Mutations in a minibinder against a clostridial DUF4258 protein

The target was a DUF4258 domain-containing protein from Clostridia, possibly a single domain of it: MNNEFLKRLKQCLEDGKWRITNHAMKRCDERGIDISDIIEYLPKCEIIETYPKDSRRASCLVLVKDAKKRPIHVVCAFDSEEHTIIVTVYRPTERKWIDERTRRVFDE

The starting binder was: QTAREREDRYLELRAALHFMTPRESREFFDAFAEKIEPEKGAILRELMKTATAIQLLVAVDSLGVLSELHSLAEVYPGAGEAFAQ

Here is the predicted structure of the unmutated complex.
């Protein structure tokens, strides 16, 4: 599963088949994240969570490091035309994350 | 509006729900049910008795109120890194 998702992701990016949602674009602007860093470094990402298919496409949360090695979290999916969809983008905070890849567990 | 925009809103909301605890998502949908048409709110509250957060999202989409849920998520404190800052 993870290896297959990463292979698709890398292939899409090599072929220039990607798009970013309006929401994700707005988040980049608000959070000072350069979209070119995402595209440049996304092929070297690590999958940190997977979200199974429901009535819509499966997606993954991936860890990307920018040029200054700062962590960025990106949610990715694929559309029917084999484009990578960048769904949302943020920098992990200590409120929800122990480190750049480990989600804090909270009581219900 | 468009099918693509609807799909994008769905995926964005699903991402937000994955960042919420079960308690946070329950509170989120409860707040939403209060803000929409009473008939639709009642349907959602009945579903909340047994449905997962993702099943509730599917129901919201089917009820034609996905964009309203998306608008709430933009301002909701529990939406996490996916939406609110």
């Amino acid at each position: 599963m993870n290896n297959e998702f990463l292979k698709r992701l890398k292939q899409c990016l090599e072929d220039g088949k990607w798009r970013i949602t309006n929401h994700a674009m707005k988040r980049c602007d608000e959070r000072g994240i350069d979209i070119s860093d995402i595209i440049e470094y996304l092929p070297k990402c690590e999958i940190i969570e997977t979200y199974p298919k429901d009535s819509r496409r499966a997606s993954c949360l991936v860890l990307v490091k920018d040029a200054k090695k700062r962590p960025i979290h990106v949610v990715c999916a694929f559309d029917s035309e084999e484009h990578t969809i960048i769904v949302t983008v943020y920098r992990p905070t200590e409120r929800k994350w122990i480190d750049e890849r480990t989600r804090r567990v909270f009581d219900e | 509006q468009t099918a693509r925009e609807r799909e994008d809103r769905y995926l964005e909301l699903r991402a937000a729900l994955h960042f919420m605890t079960p308690r946070e998502s329950r509170e989120f949908f409860d707040a939403f049910a209060e803000k929409i048409e009473p008939e639709k709110g009642a349907i959602l509250r009945e579903l909340m008795k047994t449905a997962t957060a993702i099943q509730l999202l599917v129901a919201v989409d089917s009820l034609g109120v996905l964009s309203e849920l998306h608008s709430l998520a933009e301002v909701y404190p529990g939406a996490g890194e996916a939406f609110a800052q």

All structures and outcomes here were computed, and binding was never measured.

The first candidate was D8W+A82T. D8 had formed a salt bridge with target R19 and lain against T21, while the A82 backbone had hydrogen-bonded to target H23 and T88. Against the starting design, the predicted outcome was a large loss. No reliable pose emerged, leaving the cause unclear.

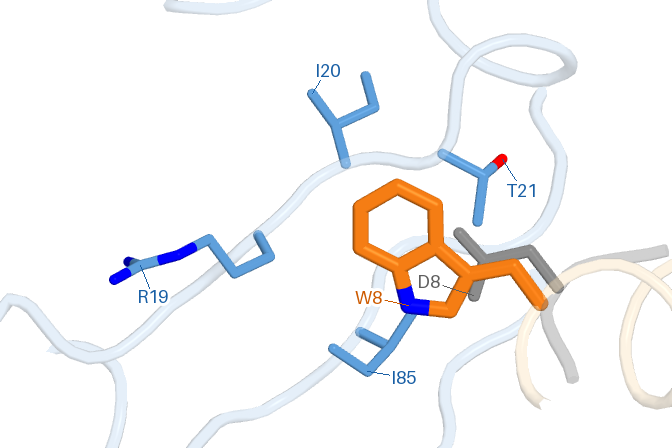
D8W near target R19, I20, T21 and I85, with the old side chain gray, the new one orange and target residues blue. Here and below, any dashes link polar atoms that lie close in one sampled model; only those that persist from model to model count as bonds in the text.

D8S+D61N replaced the acids paired with target R19 and R56, respectively. The binder was expected to bind much less tightly. S8 still hydrogen-bonded to target R19, but N61 had no stable partner and binder E7 also lost its salt bridge to R56. Weaker charge pairing was a likely cause.

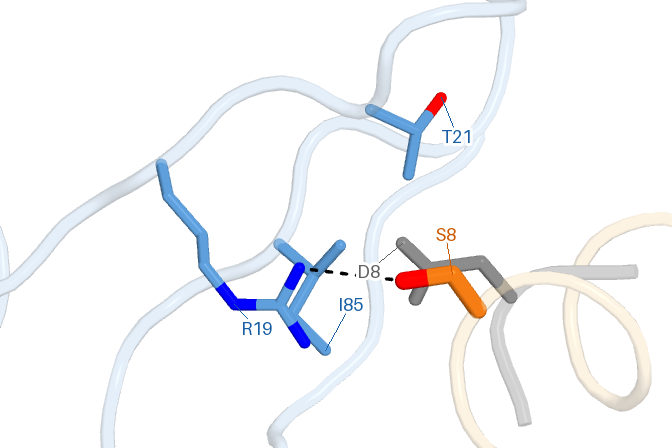
D8S with target R19, T21 and I85.

In E7Y+R14W, the original E7 had formed salt bridges with target R56 and R57, while R14 had paired with target D54 and hydrogen-bonded to S59 and the R57 backbone. Predicted binding declined sharply. Y7 turned toward target F78, D79 and I85, and W14 rested against Y51 and S59. These contacts apparently could not replace the polar network.

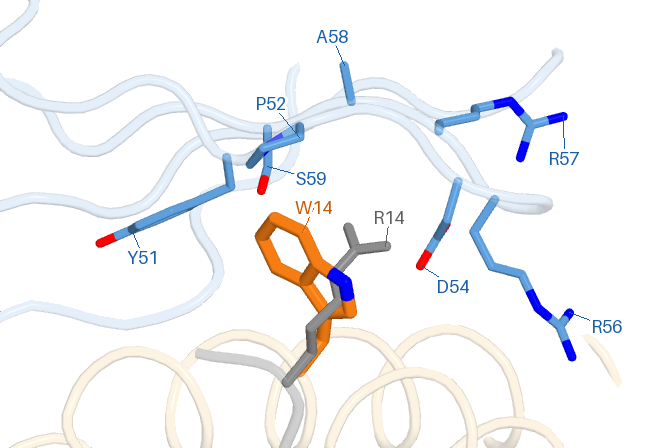
R14W with target Y51, D54, R57, S59 and neighbors.

E12Q+D61N altered E12, which had hydrogen-bonded to target T21 and touched H23 and V87, along with the acid paired with target R56. Modelled binding went down steeply. Q12 lost the hydrogen bond, and target R56 again lost its salt bridges to binder positions 7 and 61. The recurrence cast suspicion on D61N, although it was never tested alone.

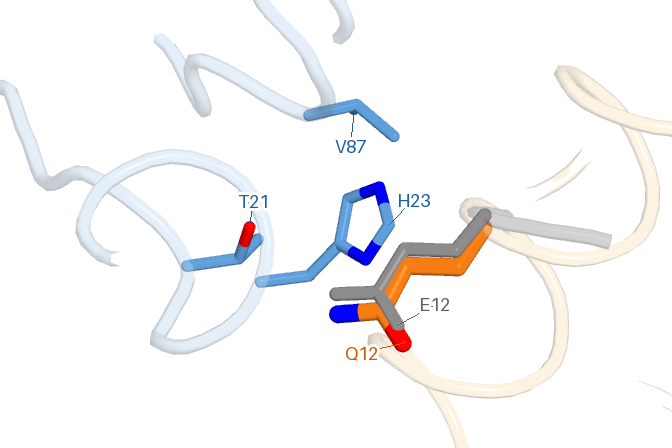
E12Q with target T21, H23 and V87.

L11F+H18Y enlarged residues that had touched target V87 and Y51, respectively. The computed outcome was a large loss relative to the running best, still the starting design. F11 additionally reached target R57, A77 and I85, and Y18 reached P52, but binder E7 lost its salt bridge to R56 and binder R14 its bond to S59. The added bulk may have displaced these polar neighbors.

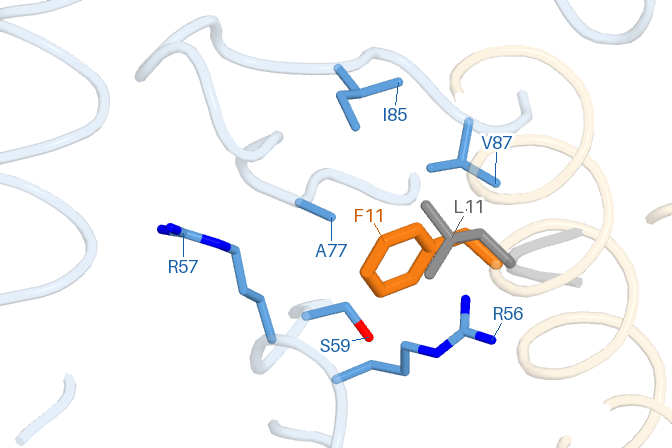
L11F with target R57, A77, I85, V87 and neighbors.

R14K+F19D changed the arginine that had engaged target D54, R57 and S59, and a phenylalanine that had lain against target Y90 and R103. The binder was expected to bind much more tightly, and this candidate became the running best. K14 retained the bonds to target D54 and R57, touched Y51 and hydrogen-bonded to the P52 backbone. D19 kept a backbone bond to target K96 and gained a salt bridge with R103. Lysine may have fitted the loop better, and aspartate may have suited the basic patch, but their contributions were not separated.

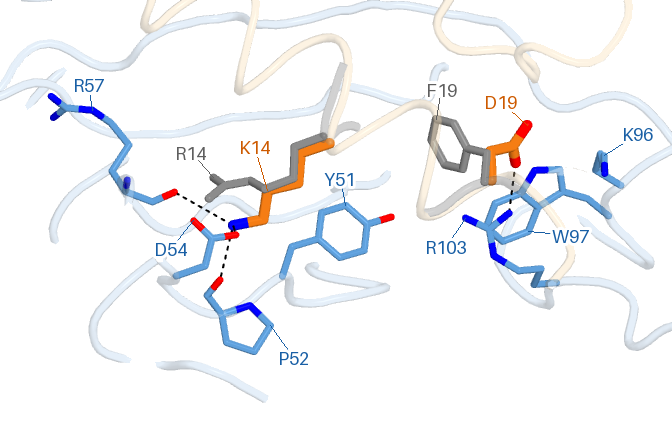
R14K+F19D with target Y51, P52, D54, R57, K96, W97 and R103.

E7H+L11K replaced the glutamate paired with target R56 and R57 and the leucine touching target R57 and V87. Predicted binding declined sharply. The complex could not be placed with confidence, though removing an acid and adding a base beside the target's arginines was plausibly unfavorable.

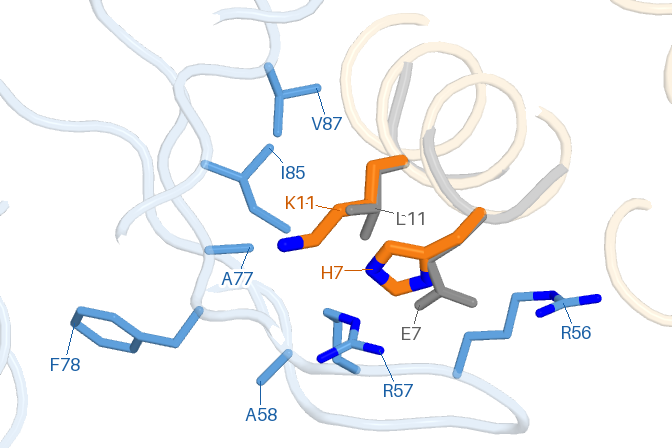
E7H+L11K laid onto the earlier design's pose, with target R56, R57, V87 and neighbors.

E7I+M20N changed the same glutamate and a methionine that had only grazed target K96. Modelled binding went down steeply. Again there was no dependable pose, so contacts could not explain the result.

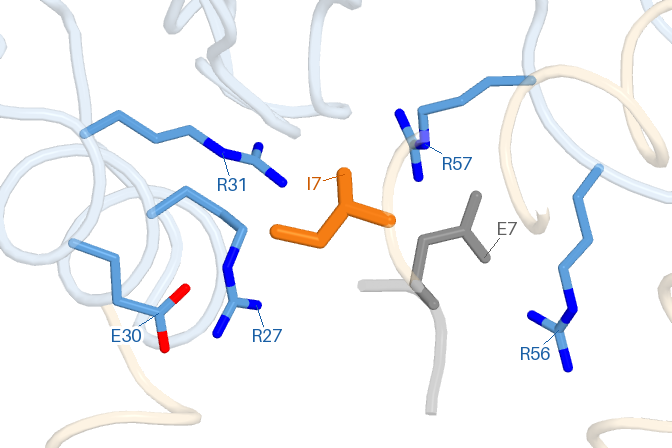
E7I laid onto the earlier design's pose, with target R27, E30, R31, R56 and R57.

In L11K+A84S, the leucine had contacted target R57 and V87, while A84 had only brushed target R31. The predicted outcome was a loss. K11 lay against target A77, I85 and V87, and S84 remained peripheral. Placing a charge on this hydrophobic patch was the likelier cost.

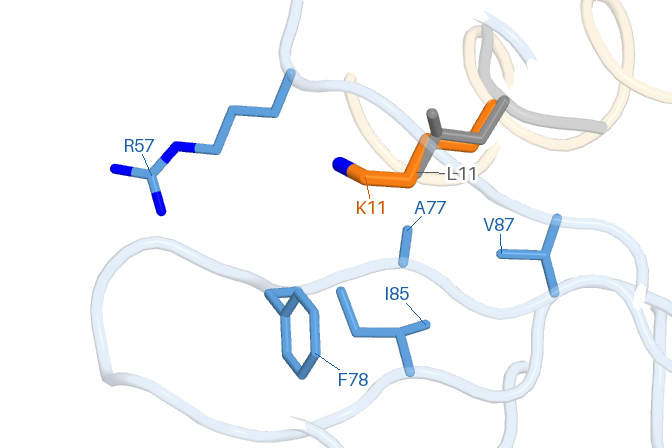
L11K with target R57, A77, F78, I85 and V87.

R6A+K14E removed an arginine near the like-charged target R56 and reversed the charge paired with target D54. The binder was expected to bind far less tightly. A6 made no lasting contact, and the pose shifted, taking E14 to target S59 and V87 and binder E7 from R57 to the acidic D79. Losing the positive anchor at position 14 probably outweighed any relief of repulsion.

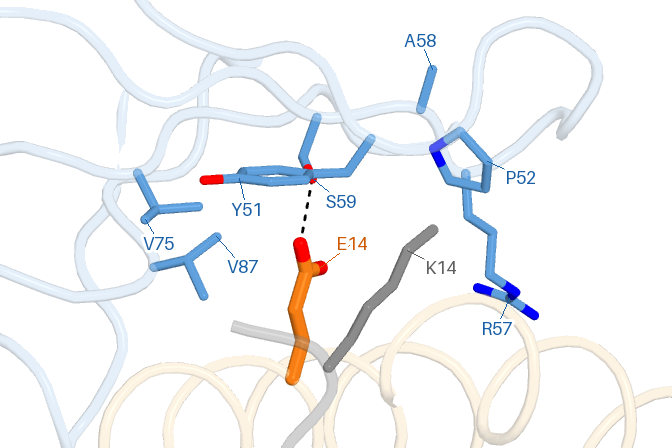
K14E with target Y51, P52, R57, S59, V87 and neighbors.

D8L+R23H replaced the acid paired with target R19 and a binder arginine that had scarcely reached target E108. Predicted binding declined sharply. L8 contacted target T21 and I85 without a salt bridge, and the new histidine found no stable partner. As with D8S, the missing charge was a likely cause.

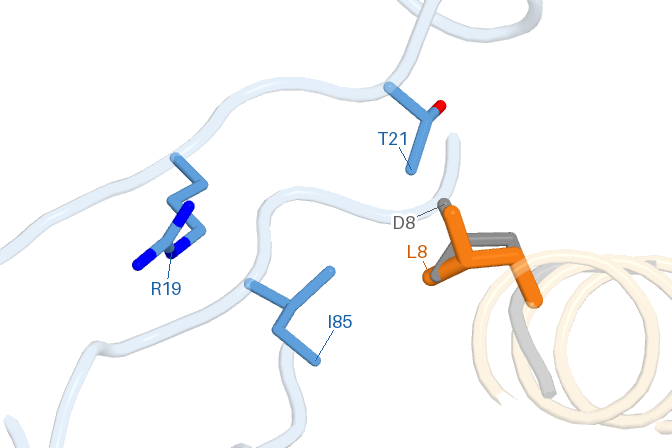
D8L with target R19, T21 and I85.

D19Q+F83Q changed the aspartate paired with target R103 and a phenylalanine resting against target H23. Modelled binding stayed essentially flat, and the running best was retained. Q19 hydrogen-bonded to target Y90 and R103, while Q83 only skimmed R95 and K96. Hydrogen bonds apparently could substitute for the salt bridge at position 19.

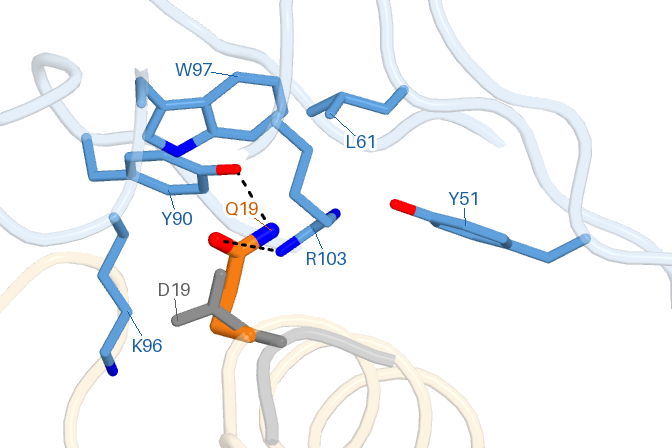
D19Q with target Y90, K96, R103 and neighbors.

E7M+R23I altered the glutamate paired with target R56 and R57 and the arginine at the edge of target E108. The predicted outcome was about even, and neither mutation was kept. M7 lay along target R57, I23 had no steady contact, and binder S62 gained a hydrogen bond to R56. This suggested that position 7 did not require a charge, and that R23H had been the lesser problem in D8L+R23H.

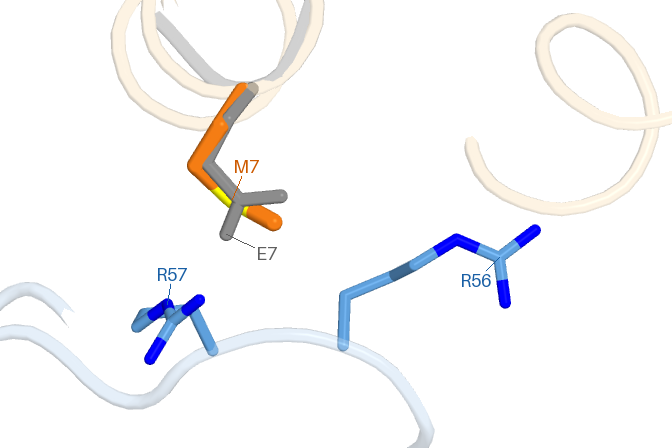
E7M with target R56 and R57.

In R4L+A84V, R4 had touched the like-charged target R19, and A84 had grazed target R31. The binder was expected to bind about as tightly, and the running best stood. L4 still touched target R19, while the backbones of binder V84 and F83 bonded to R31 and R27, respectively. Neither these bonds nor the removed repulsion seemed to matter much.

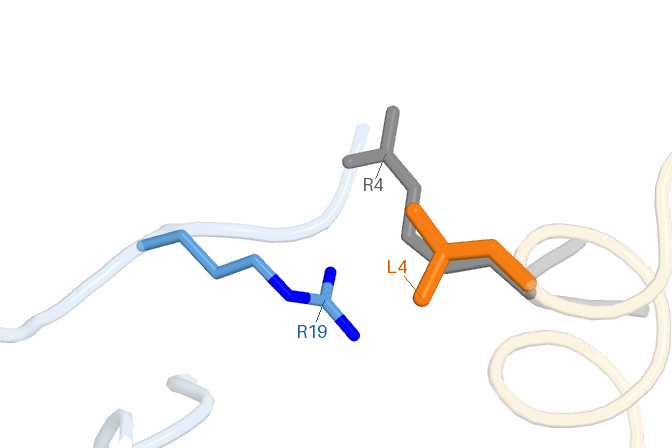
R4L with target R19.

E7Q+A82P replaced the partner of target R56 and R57 and the alanine whose backbone had bonded to target H23 and T88. Predicted binding improved, and both mutations were carried into the running best. Q7 hydrogen-bonded to target R57 and lay along it. P82 kept the backbone bond to target H23 and nestled against T88 and Y90. Proline may have stiffened the binder's loop while adding surface contact, although neither mutation was isolated.

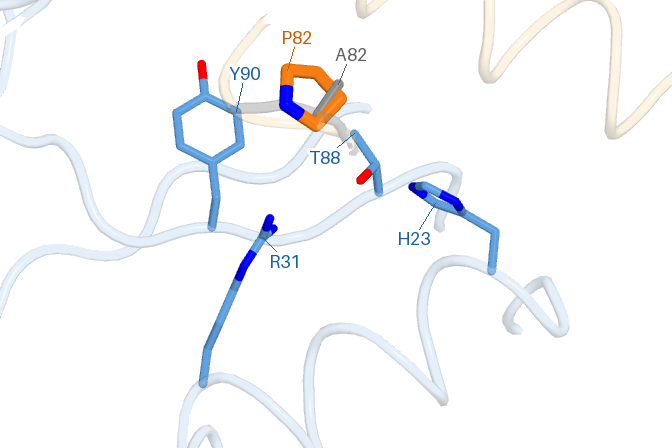
A82P with target H23, R31, T88 and Y90.

In V58E+E81F, V58 had touched target S55, while E81 had formed a salt bridge with target R95 and contacted R31, Y90 and T93. Modelled binding went down. E58 hydrogen-bonded to the target S55 backbone but sat near the acidic D54. F81 moved to target H23 and R27, and binder P82 lost H23 and T88. Repulsion and a dislodged loop could each have contributed.

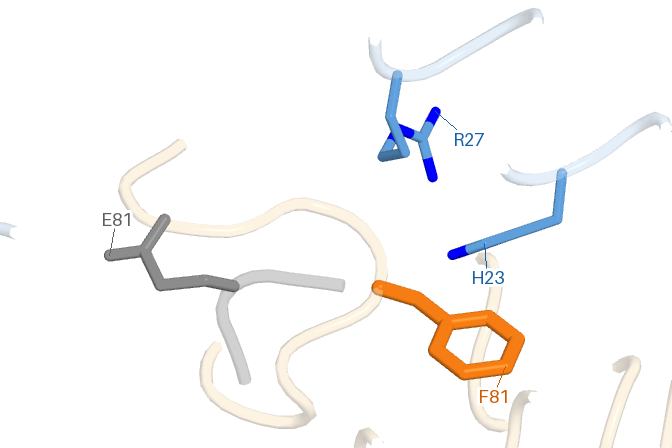
E81F with target H23 and R27, the old binder laid onto the new pose.

D8Y+E12D changed the residues bonded to target R19 and T21, respectively. The computed outcome was a loss. Y8 touched target T21 and I85 but made no salt bridge, and D12 retained only H23. Aspartate was probably too short to reach target T21 and V87, so preserving the charge there may not have sufficed.

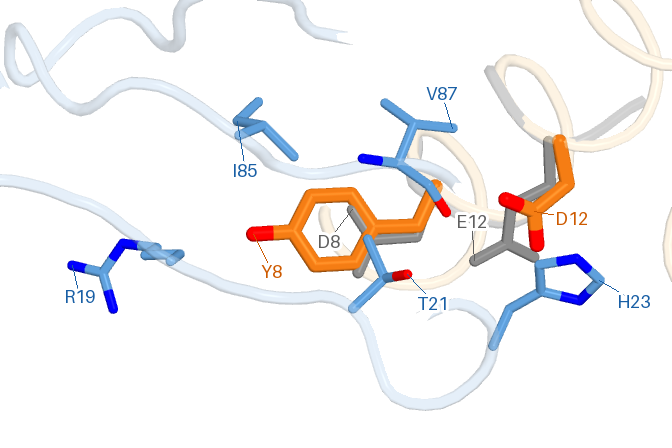
D8Y+E12D with target R19, T21, H23, I85 and V87.

E12K+P22S altered the glutamate contacting target T21, H23 and V87 and a proline resting against target E108. The binder was expected to bind much less tightly. No trustworthy pose was obtained, although the result fitted the poor showing of the other position 12 variants.

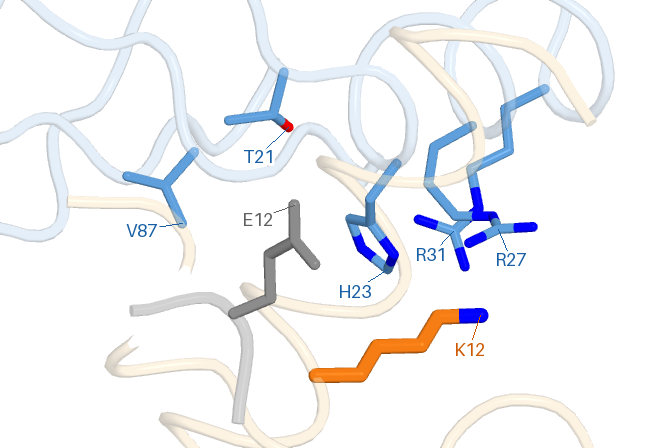
E12K laid onto the earlier design's pose, with target T21, H23, R27, R31 and V87.

The best design overall carried E7Q+R14K+F19D+A82P and had a confidently modelled interface, with predicted binding far better than at the start: QTARERQDRYLELKAALHDMTPRESREFFDAFAEKIEPEKGAILRELMKTATAIQLLVAVDSLGVLSELHSLAEVYPGAGEPFAQ

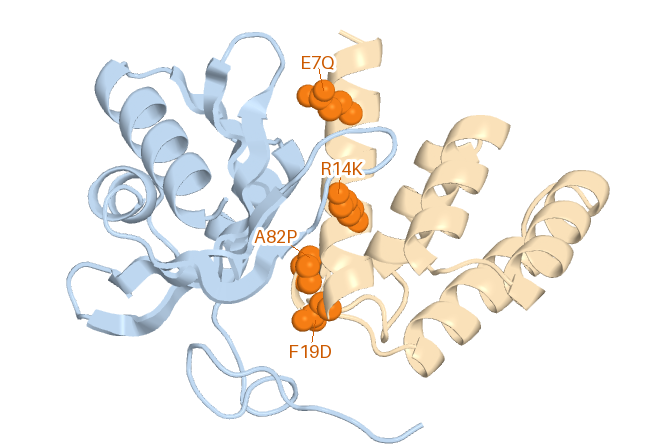
The final complex, with the target pale blue, the binder pale orange and side chains differing from the start as orange spheres.

The predictions favored a binder whose first helix matched this largely basic surface, though every inference rested on paired mutations. The preferred residues were aspartate at 8 for target R19, glutamate at 12 for target T21, H23 and V87, and lysine at 14 for target D54 and the nearby backbone. Leucine at 11 suited the hydrophobic patch around target V87, and aspartate or glutamine at 19 suited target R103. Position 7 accepted an unbranched side chain along target R57, whether glutamine, glutamate or methionine. Outside that helix, the models favored acids at 61 and 81 for target R56 and R95, and proline at 82 against target T88 and Y90. They disfavored candidates that removed the acids at 8, 61 or 81, altered E12, lost the positive charge at 14, put lysine at 11, or placed aromatic rings at 7, 8, 11 or 14.